# Nanobody designs against a Vibrio lipoprotein

The target is a lipoprotein from Vibrio, with this sequence: MKKIQRSVLALSLLGLIAGCQLTASEPLQPTANQDIIESAKNELDGIEELEVSDEGVITFTQRLRTPGTYWIPARIKELSYDISCVQLSYFIDRGMVVKSAFLGARGRVEYYDMERCMKDTPFQ

The starting nanobody, numbered sequentially along its chain like the target, is: QLQLVESGGGLVQAGGSMRLSCAASGTTDQYWMGWHRQAPGKQRELVAKIFKRFPFYDDSVKGRFTISRDNTKNTVYLQMNSLKVEDTAVYYCAAESVEYGLPDYWGQGTQVTVSS

The predicted pose of the binder on its target:
Amino acid sequence: MKKIQRSVLALSLLGLIAGCQLTASEPLQPTANQDIIESAKNELDGIEELEVSDEGVITFTQRLRTPGTYWIPARIKELSYDISCVQLSYFIDRGMVVKSAFLGARGRVEYYDMERCMKDTPFQ
Amino acid sequence: QLQLVESGGGLVQAGGSMRLSCAASGTTDQYWMGWHRQAPGKQRELVAKIFKRFPFYDDSVKGRFTISRDNTKNTVYLQMNSLKVEDTAVYYCAAESVEYGLPDYWGQGTQVTVSS
Repeated sequence: MKKIQRSVLALSLLGLIAGCQLTASEPLQPTANQDIIESAKNELDGIEELEVSDEGVITFTQRLRTPGTYWIPARIKELSYDISCVQLSYFIDRGMVVKSAFLGARGRVEYYDMERCMKDTPFQ
Repeated sequence: QLQLVESGGGLVQAGGSMRLSCAASGTTDQYWMGWHRQAPGKQRELVAKIFKRFPFYDDSVKGRFTISRDNTKNTVYLQMNSLKVEDTAVYYCAAESVEYGLPDYWGQGTQVTVSS
């Protein structure tokens, strides 16, 4: 005399999983502990181009300022590397992720962690 | 059109210091402002560049050269300390846009000569 009917609830749970897939756009997982995240918030405070999340992501955001222009992909890739892997290397090396967002025409979003910084090291 | 005017070059003894200035005729926001140098018979090479408040240096000048920016004067500076004979070159100021549709701009160059 044990009859368990759960068919109706399974459909709504699948809908929630689909919603989570739409938000799983973060390609790199931060591994920084809370002390490092708080250090980044304190040290980077007042730098208007940078925001530090509670999850350990430092976001650098730039928008096109000149009407009728678009981003130069090679130059924004270089700037993304320099900000992430050179300027913010202390935090990258301690498990933070840097997100570089260039908003507007031909823009891109790049994510850096320590592994990517090591792979993307340019020769100058 | 953005115009770049360098000043501050000349002759200096090894171990000495020199400051280069690059005055821009307008805003340099959205530009890599920087210094490149060309020694005789060599290709022009990056020395230092700055985007907003973020400076970057060639390894050969790290710890000796400092790039800085005064946005109220639209001017970029290169402080060169502990100069070596190998630093002898023509130094060019450059404004390199990160946005397509804006041209790059170059100064006429200023000679830096380091004597032993």

All structures and effects on binding are computed predictions rather than measurements.

## 1. F51I+F54L+F56H

Three phenylalanines in the binder's CDR2 change together. F51 rests against target F60, Q62 and L79, F54 against target F60, I83 and Q87, and F56 against target D82, V86 and Q87.

Predicted binding is reduced, so the starting design remains the reference. The variant has no reliable pose. Smaller side chains may cover this partly hydrophobic surface less well, though no single substitution can be blamed.

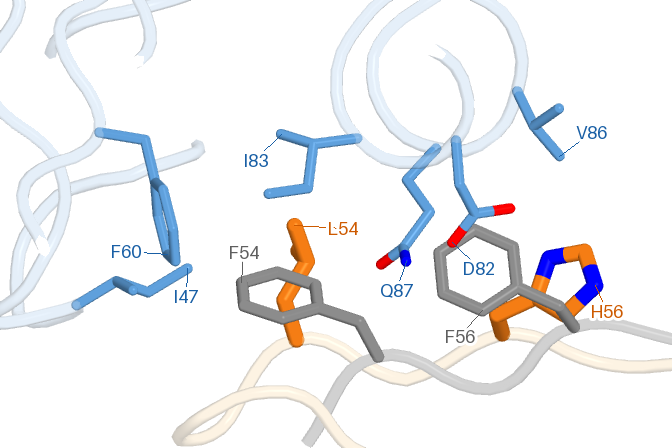
F54L and F56H near target F60, D82, I83, V86 and Q87, with old side chains in gray, new ones in orange and target residues in blue. In every panel, a dashed line is a polar contact in that particular model; the text follows the consensus of the predictions, so the two can differ.

## 2. F56Y+E99D+Y100A

Binder F56 touches target D82, V86 and Q87. In CDR3, E99 lies against target L64 and W71 and hydrogen-bonds to T66, T69 and the R65 backbone. Binder Y100 contacts target Y70 and I72, pairing backbones with Y70.

With these substitutions, the nanobody is expected to be a far weaker binder. Its placement is uncertain, but one possibility is that the shorter aspartate cannot reach the glutamate's partners.

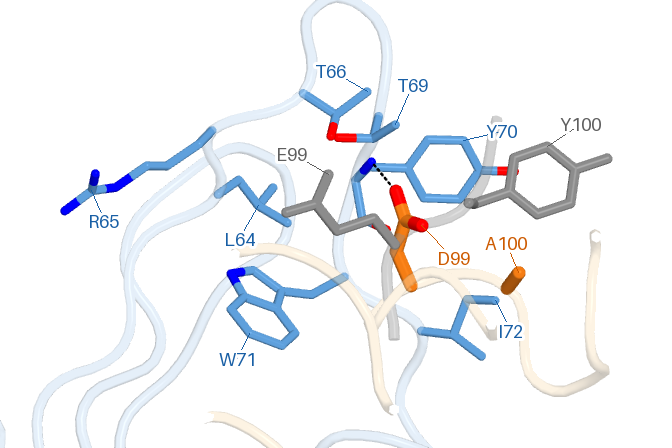
E99D and Y100A beside target L64, R65, T66, T69, Y70, W71 and I72.

## 3. V98L

Binder V98, in CDR3, touches target W71 and shares a backbone hydrogen bond with target I72.

The modelled complex is far tighter, and this design becomes the reference. L98 keeps both interactions and also reaches target R75 and L79. Elsewhere, binder E96 gains a salt bridge to target R75, while binder W32 and F56 pick up target E78 and L79, respectively. Leucine's extra length probably lets it span the gap between the target's loop and helix.

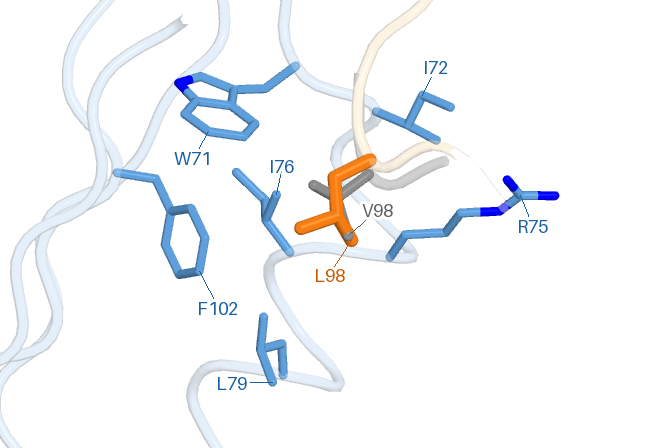
V98L among target W71, I72, R75, I76 and L79.

## 4. W32L+F54Y+E99F

Binder W32, in CDR1, lies along target R75, E78 and L79. Binder F54 contacts target E49, L50, F60, I83 and Q87. Binder E99 touches target L64, T69 and W71, hydrogen-bonding to T69 and the R65 backbone.

Computed binding falls sharply. The nanobody docks differently, with L32 on target Q87, Y54 by target E43, Y90 and F91, and F99 by target E49 and Q62. The shift suggests that the original arrangement cannot accommodate this combination, perhaps because phenylalanine lacks the glutamate's hydrogen-bonding group.

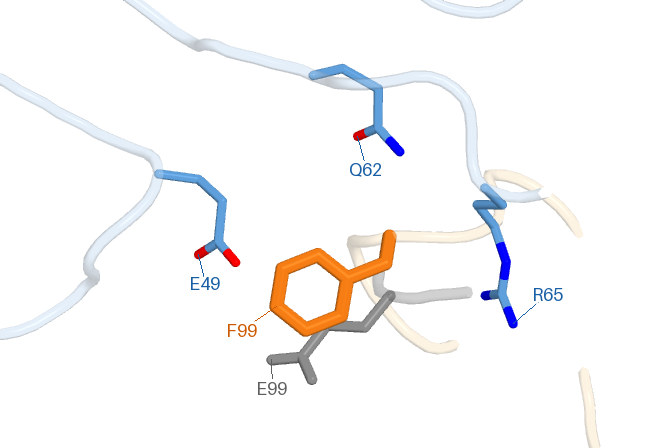
E99F with target E49, Q62 and R65, the old binder laid onto the new pose.

## 5. Q30G+W32D+F54Y

In the binder's CDR1, Q30 touches target R65, and W32 touches target R75, E78 and L79. Binder F54 sits among target E49, L50, F60, I83 and Q87.

These substitutions give a stronger predicted binder, which becomes the reference and retains V98L. Y54 keeps most of the ring's contacts and adds a hydrogen bond to target E49. G30 only grazes target R65, D32 has no stable partner, and binder K52 no longer sits near the like charge of target R65. The new hydrogen bond and reduced repulsion may both help, but the design does not separate the three substitutions.

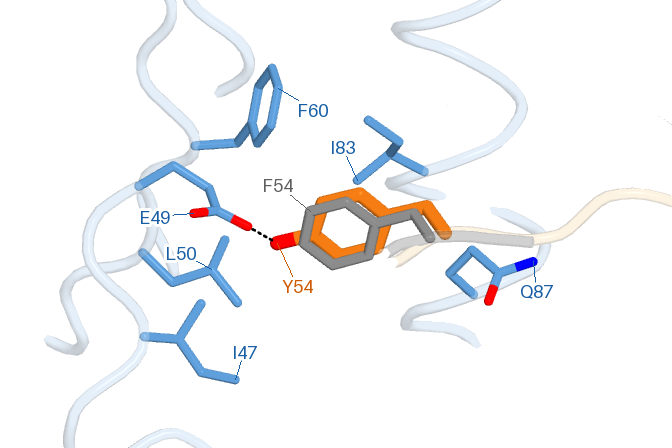
F54Y among target I47, E49, L50, F60, I83 and Q87.

## 6. F51L+K52F

In the binder's CDR2, F51 contacts target Q62 and L79, and K52 lies against target E49 and Q62.

The complex is predicted to hold far less tightly than the reference, and no dependable pose emerges. Losing the ring at 51 or the positive charge near target E49 could each contribute.

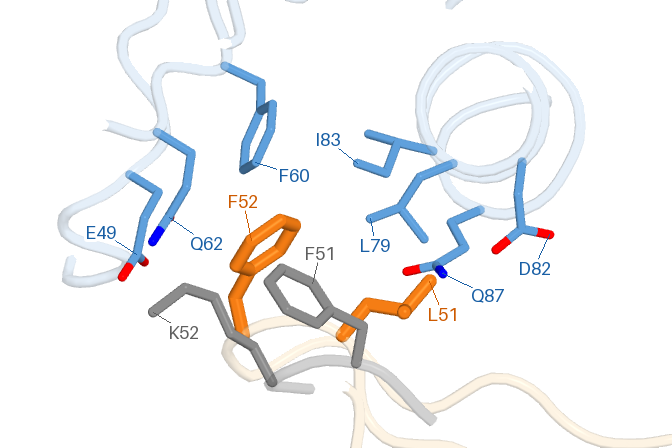
F51L and K52F near target E49, F60, Q62 and L79.

## 7. F56Y+L98I+L102S

Binder F56 touches target D82, and binder L102 touches target T66. Binder L98 meets target W71 and L79 and pairs backbones with I72.

Modelled binding is reduced. Y56 still touches target D82, and I98 keeps leucine's partners while adding target R75, but S102 all but leaves target T66. That loss, or a poorer fit of the beta-branched isoleucine, may account for the decline.

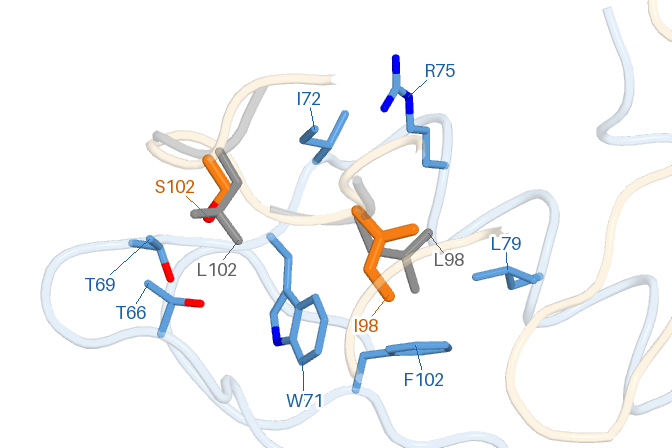
L98I and L102S with target T66, T69, W71, I72, R75 and L79.

## 8. D32Y

Binder D32, in CDR1, makes no lasting contact with the target.

With tyrosine here, the nanobody is expected to bind much like the reference, so D32 stays. Y32 leans on target L79 and hydrogen-bonds to target D82, while binder L98 trades target L79 for R75. The added contacts bring no clear gain, which suggests that this position contributes little.

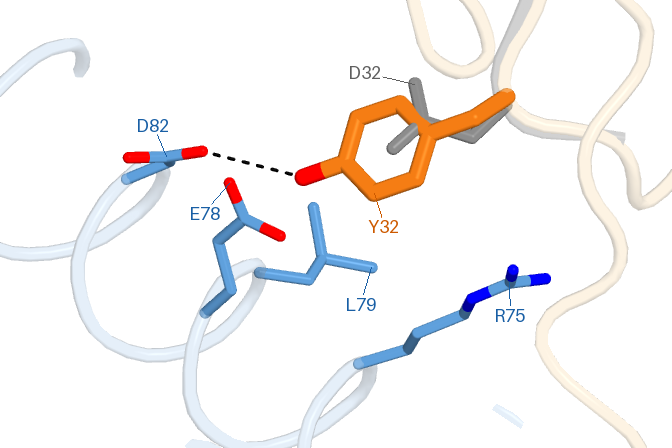
D32Y facing target R75, E78, L79 and D82.

## 9. E96L

Binder E96, in CDR3, forms a salt bridge with target R75.

The computed complex is about as tight as the reference, which keeps E96. L96 makes only glancing contact with the arginine. The salt bridge seems dispensable, possibly because binder D104 also pairs with target R75.

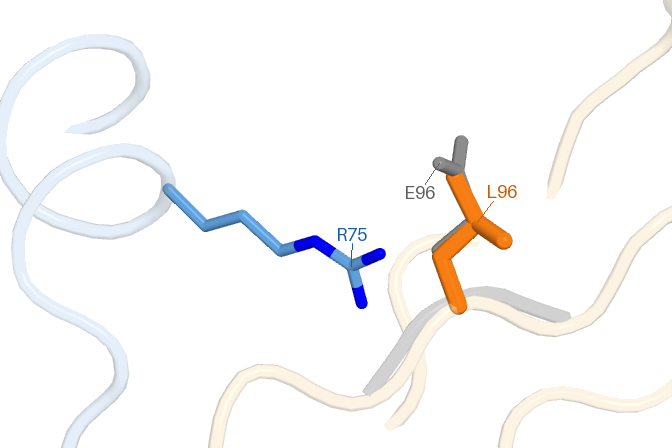
E96L beside target R75.

## 10. Y54A

Binder Y54 nestles against target E49, F60, I83 and Q87 and hydrogen-bonds to E49.

Predicted binding drops steeply. A54 has no persistent contact, and the salt bridges from binder R53 to target E49 and binder E96 to target R75 also disappear. A few gains elsewhere do not compensate. This single substitution points to the ring as an anchor for CDR2, filling space that a methyl group cannot.

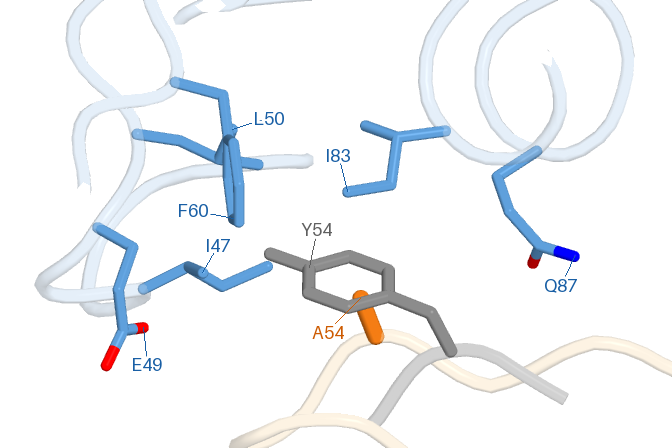
Y54A among target I47, E49, L50, F60, I83 and Q87.

## 11. K49R+P55Y+D104Y

Binder K49 forms a salt bridge with target E78, as binder D104 does with target R75. The backbone of binder P55 hydrogen-bonds to target Q87.

The result is a much weaker predicted binder. R49 pairs with target E78 and D82 but comes close to the positive R75. Y55 keeps the backbone bond, Y104 scarcely reaches target R75, and binder S97 loses its backbone bond to that residue. Disruption around target R75 is a plausible cause, even though binder D32 gains a salt bridge to it.

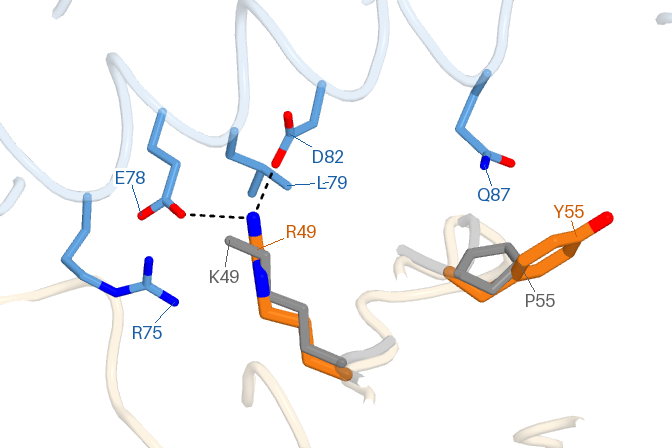
K49R and P55Y near target R75, E78, L79, D82 and Q87.

## 12. P55S+Y100R

Binder P55 hydrogen-bonds through its backbone to target Q87. Binder Y100 lies over target Y70, W71 and I72 and pairs backbones with Y70.

The modelled complex is far weaker than the reference, with no trustworthy pose to explain why. Serine may loosen a CDR2 turn that proline restrains, or arginine may be a poor match for the target's aromatic loop.

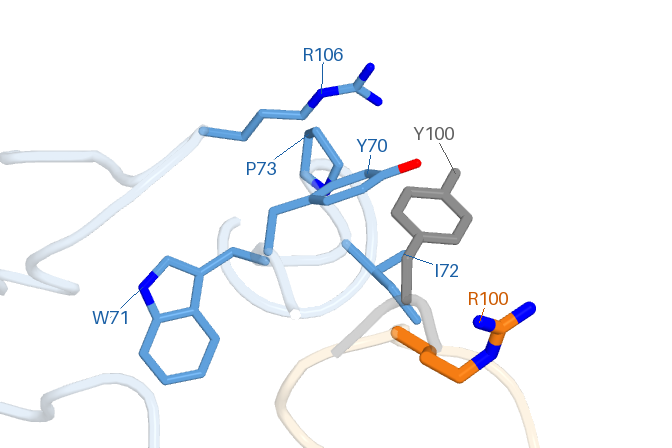
Y100R near target Y70, W71, I72, P73 and R106, the variant laid onto the earlier design's pose.

## 13. E99V

Binder E99 rests against target L64, T69 and W71 and hydrogen-bonds to T69 and the R65 backbone.

Binding is predicted to decrease. V99 keeps the packing and adds target Y70, but the hydrogen bonds vanish. Binder L98 also loses target L79, and binder L102 loses target T66. This target loop appears to favor a side chain that accepts hydrogen bonds as well as filling space.

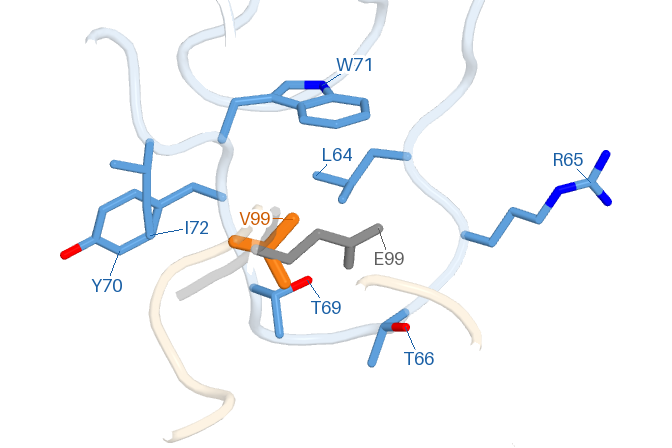
E99V against target L64, R65, T66, T69, Y70 and W71.

## 14. G30D

Binder G30, in CDR1, just brushes target R65.

With aspartate here, the nanobody is computed to be a far weaker binder. D30 lies against target R65 and forms a salt bridge with it, so the contacts do not explain the loss. A cost in loop conformation or in crowding the binder's acidic D29 and D32 is conceivable.

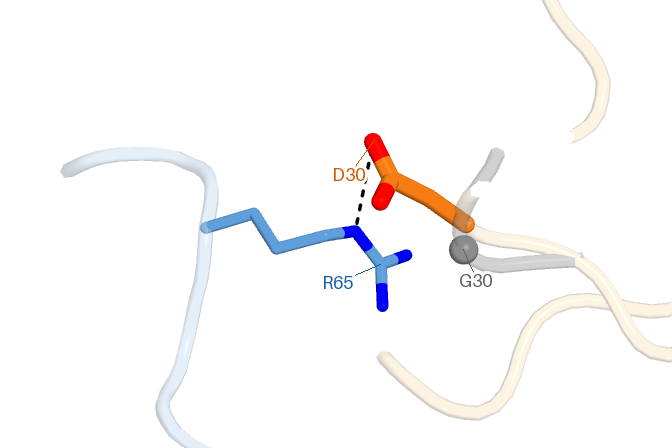
G30D beside target R65.

## 15. E99K+L102S

Binder E99 hydrogen-bonds to target T69 and the R65 backbone while touching L64 and W71. Binder L102 contacts target T66.

The complex is expected to be much less stable than the reference, and the nanobody cannot be placed reliably. Lysine's side chain cannot accept the hydrogen bonds that glutamate does, which likely matters, although L102S may share the cost.

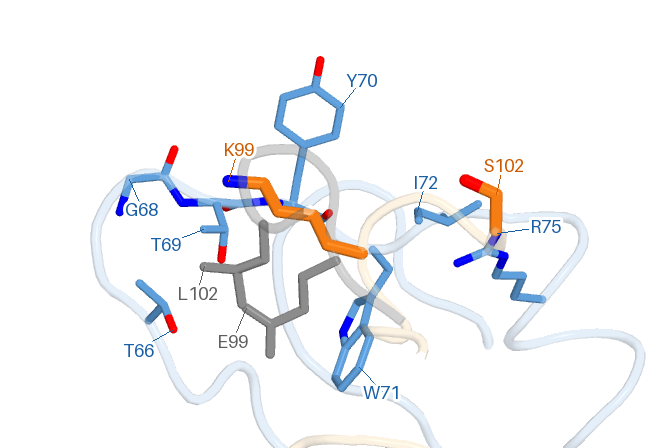
E99K and L102S near target T66, T69, Y70 and W71, the variant laid onto the earlier design's pose.

## 16. K52F

Binder K52, which lies against target E49 and Q62, now changes alone.

Modelled binding is greatly reduced. F52 keeps only target Q62, binder Y54 loses its packing against target E49, and binder E96 loses its salt bridge to target R75. A flexible, positive side chain probably suits the neighborhood of target E49 better than a rigid ring. This substitution could be enough to explain design 6.

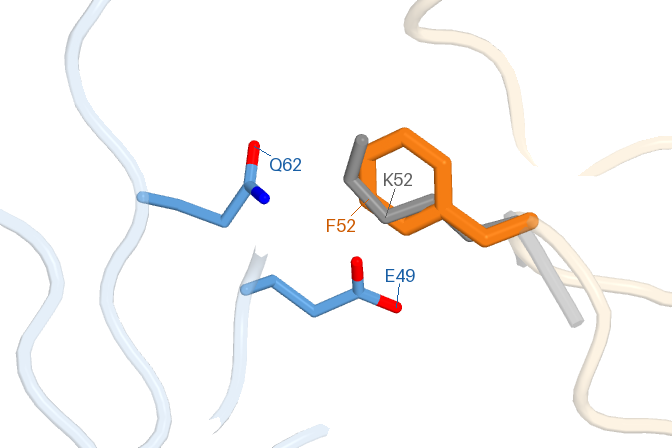
K52F beside target E49 and Q62.

## 17. L98I+E99M+D104S

In the binder's CDR3, L98 touches target W71 and L79, E99 hydrogen-bonds to target T69 and the R65 backbone, and D104 pairs with target R75.

Together, these substitutions yield a far weaker predicted binder. I98 exchanges target L79 for R75, M99 fits against the target loop without hydrogen bonds, and S104 has no steady partner. The missing polar interactions probably add up, though their shares are unknown.

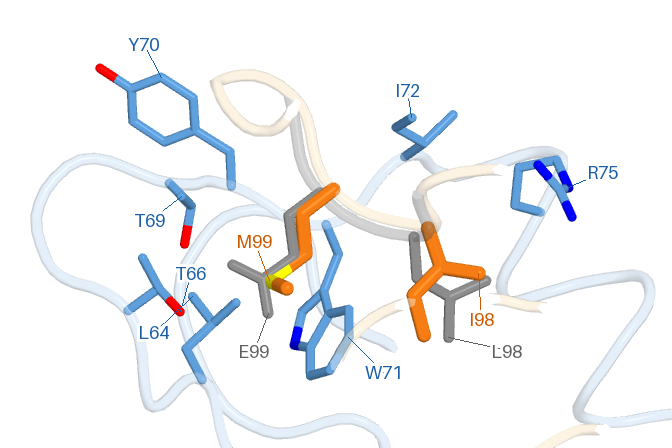
L98I and E99M with target L64, T69, Y70, W71, I72 and R75.

## 18. D29T+Y54R+Y100F

Binder D29 skims target R65. Binder Y54 sits against target E49, F60, I83 and Q87, and binder Y100 covers target Y70, W71 and I72.

The computed complex is much weaker than the reference and has no well-defined pose. Given design 10, Y54R is the leading suspect, since it removes the ring and brings a charge toward hydrophobic residues, but its effect is not isolated.

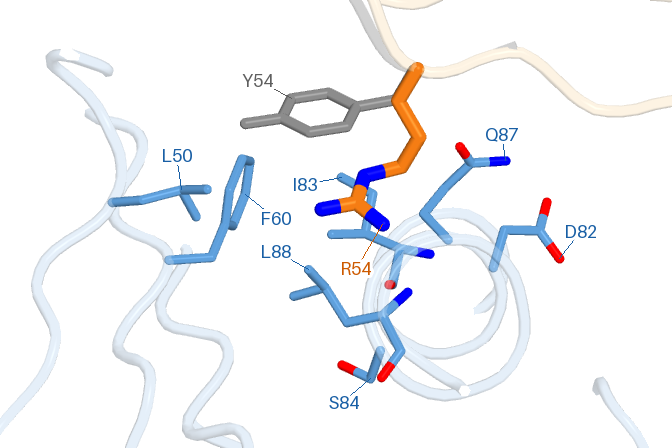
Y54R near target L50, F60, D82, I83 and Q87, the variant laid onto the earlier design's pose.

## 19. Y100G+G101P

Binder Y100 touches target Y70, W71 and I72 and shares a backbone hydrogen bond with Y70. Its CDR3 neighbor G101 has no consistent target contact.

Predicted binding improves, and this design becomes the reference. G100 preserves the backbone bond, while P101 takes over contact with target Y70. Binder E99 gains packing against target R65, and binder L102 moves from target T66 to T69. The glycine and proline may together shape a better-fitting turn, and neither can be credited alone.

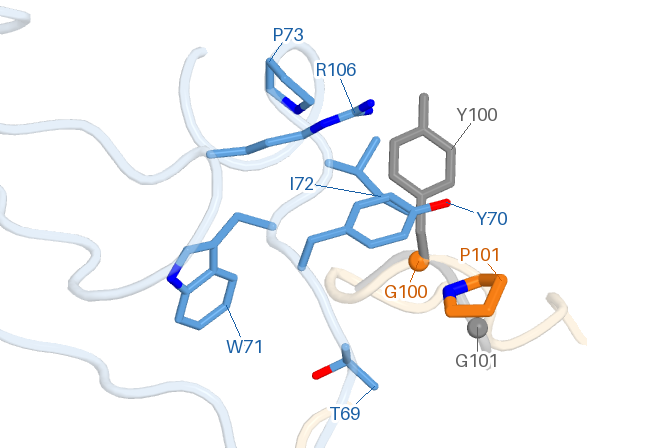
Y100G and G101P beside target T69, Y70, W71, I72 and P73.

## The best design and what the target favors

Design 19 ranks highest. It carries Q30G+W32D+F54Y+V98L+Y100G+G101P and is predicted to bind far more tightly than the starting nanobody.

Its sequence is: QLQLVESGGGLVQAGGSMRLSCAASGTTDGYDMGWHRQAPGKQRELVAKIFKRYPFYDDSVKGRFTISRDNTKNTVYLQMNSLKVEDTAVYYCAAESLEGPLPDYWGQGTQVTVSS

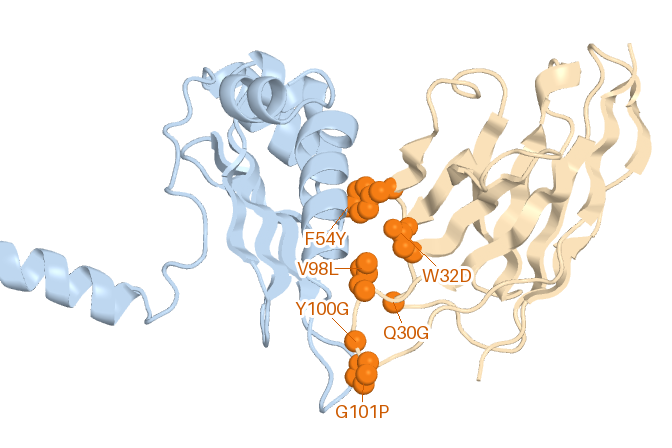
The whole final complex, with the target in pale blue, the binder in pale orange and side chains that differ from the start as orange spheres.

The predictions favor an interface carried by the binder's CDR2 and CDR3. In CDR2, they favor an aromatic ring at 54 against target F60, I83 and Q87, with tyrosine also offering a hydrogen bond to target E49. Lysine is strongly preferred to phenylalanine at binder position 52. Binder K49, F51, P55 and F56 are reasonable to keep, although they change only in combinations.

In CDR3, the predictions favor leucine at 98, reaching between target W71 and L79, and glutamate at 99, accepting hydrogen bonds from the target loop around R65 and T69. The best design keeps its backbone pairing with target Y70 and I72, and needs no large side chain at 100 when proline follows. It also retains binder L102 and D104, whose individual contributions are untested.

Binder positions 32 and 96 tolerate the single substitutions tried there. The changes to avoid are removing the ring at 54, putting phenylalanine at 52, replacing the glutamate at 99 and placing aspartate at 30, where even a new salt bridge comes with much weaker predicted binding.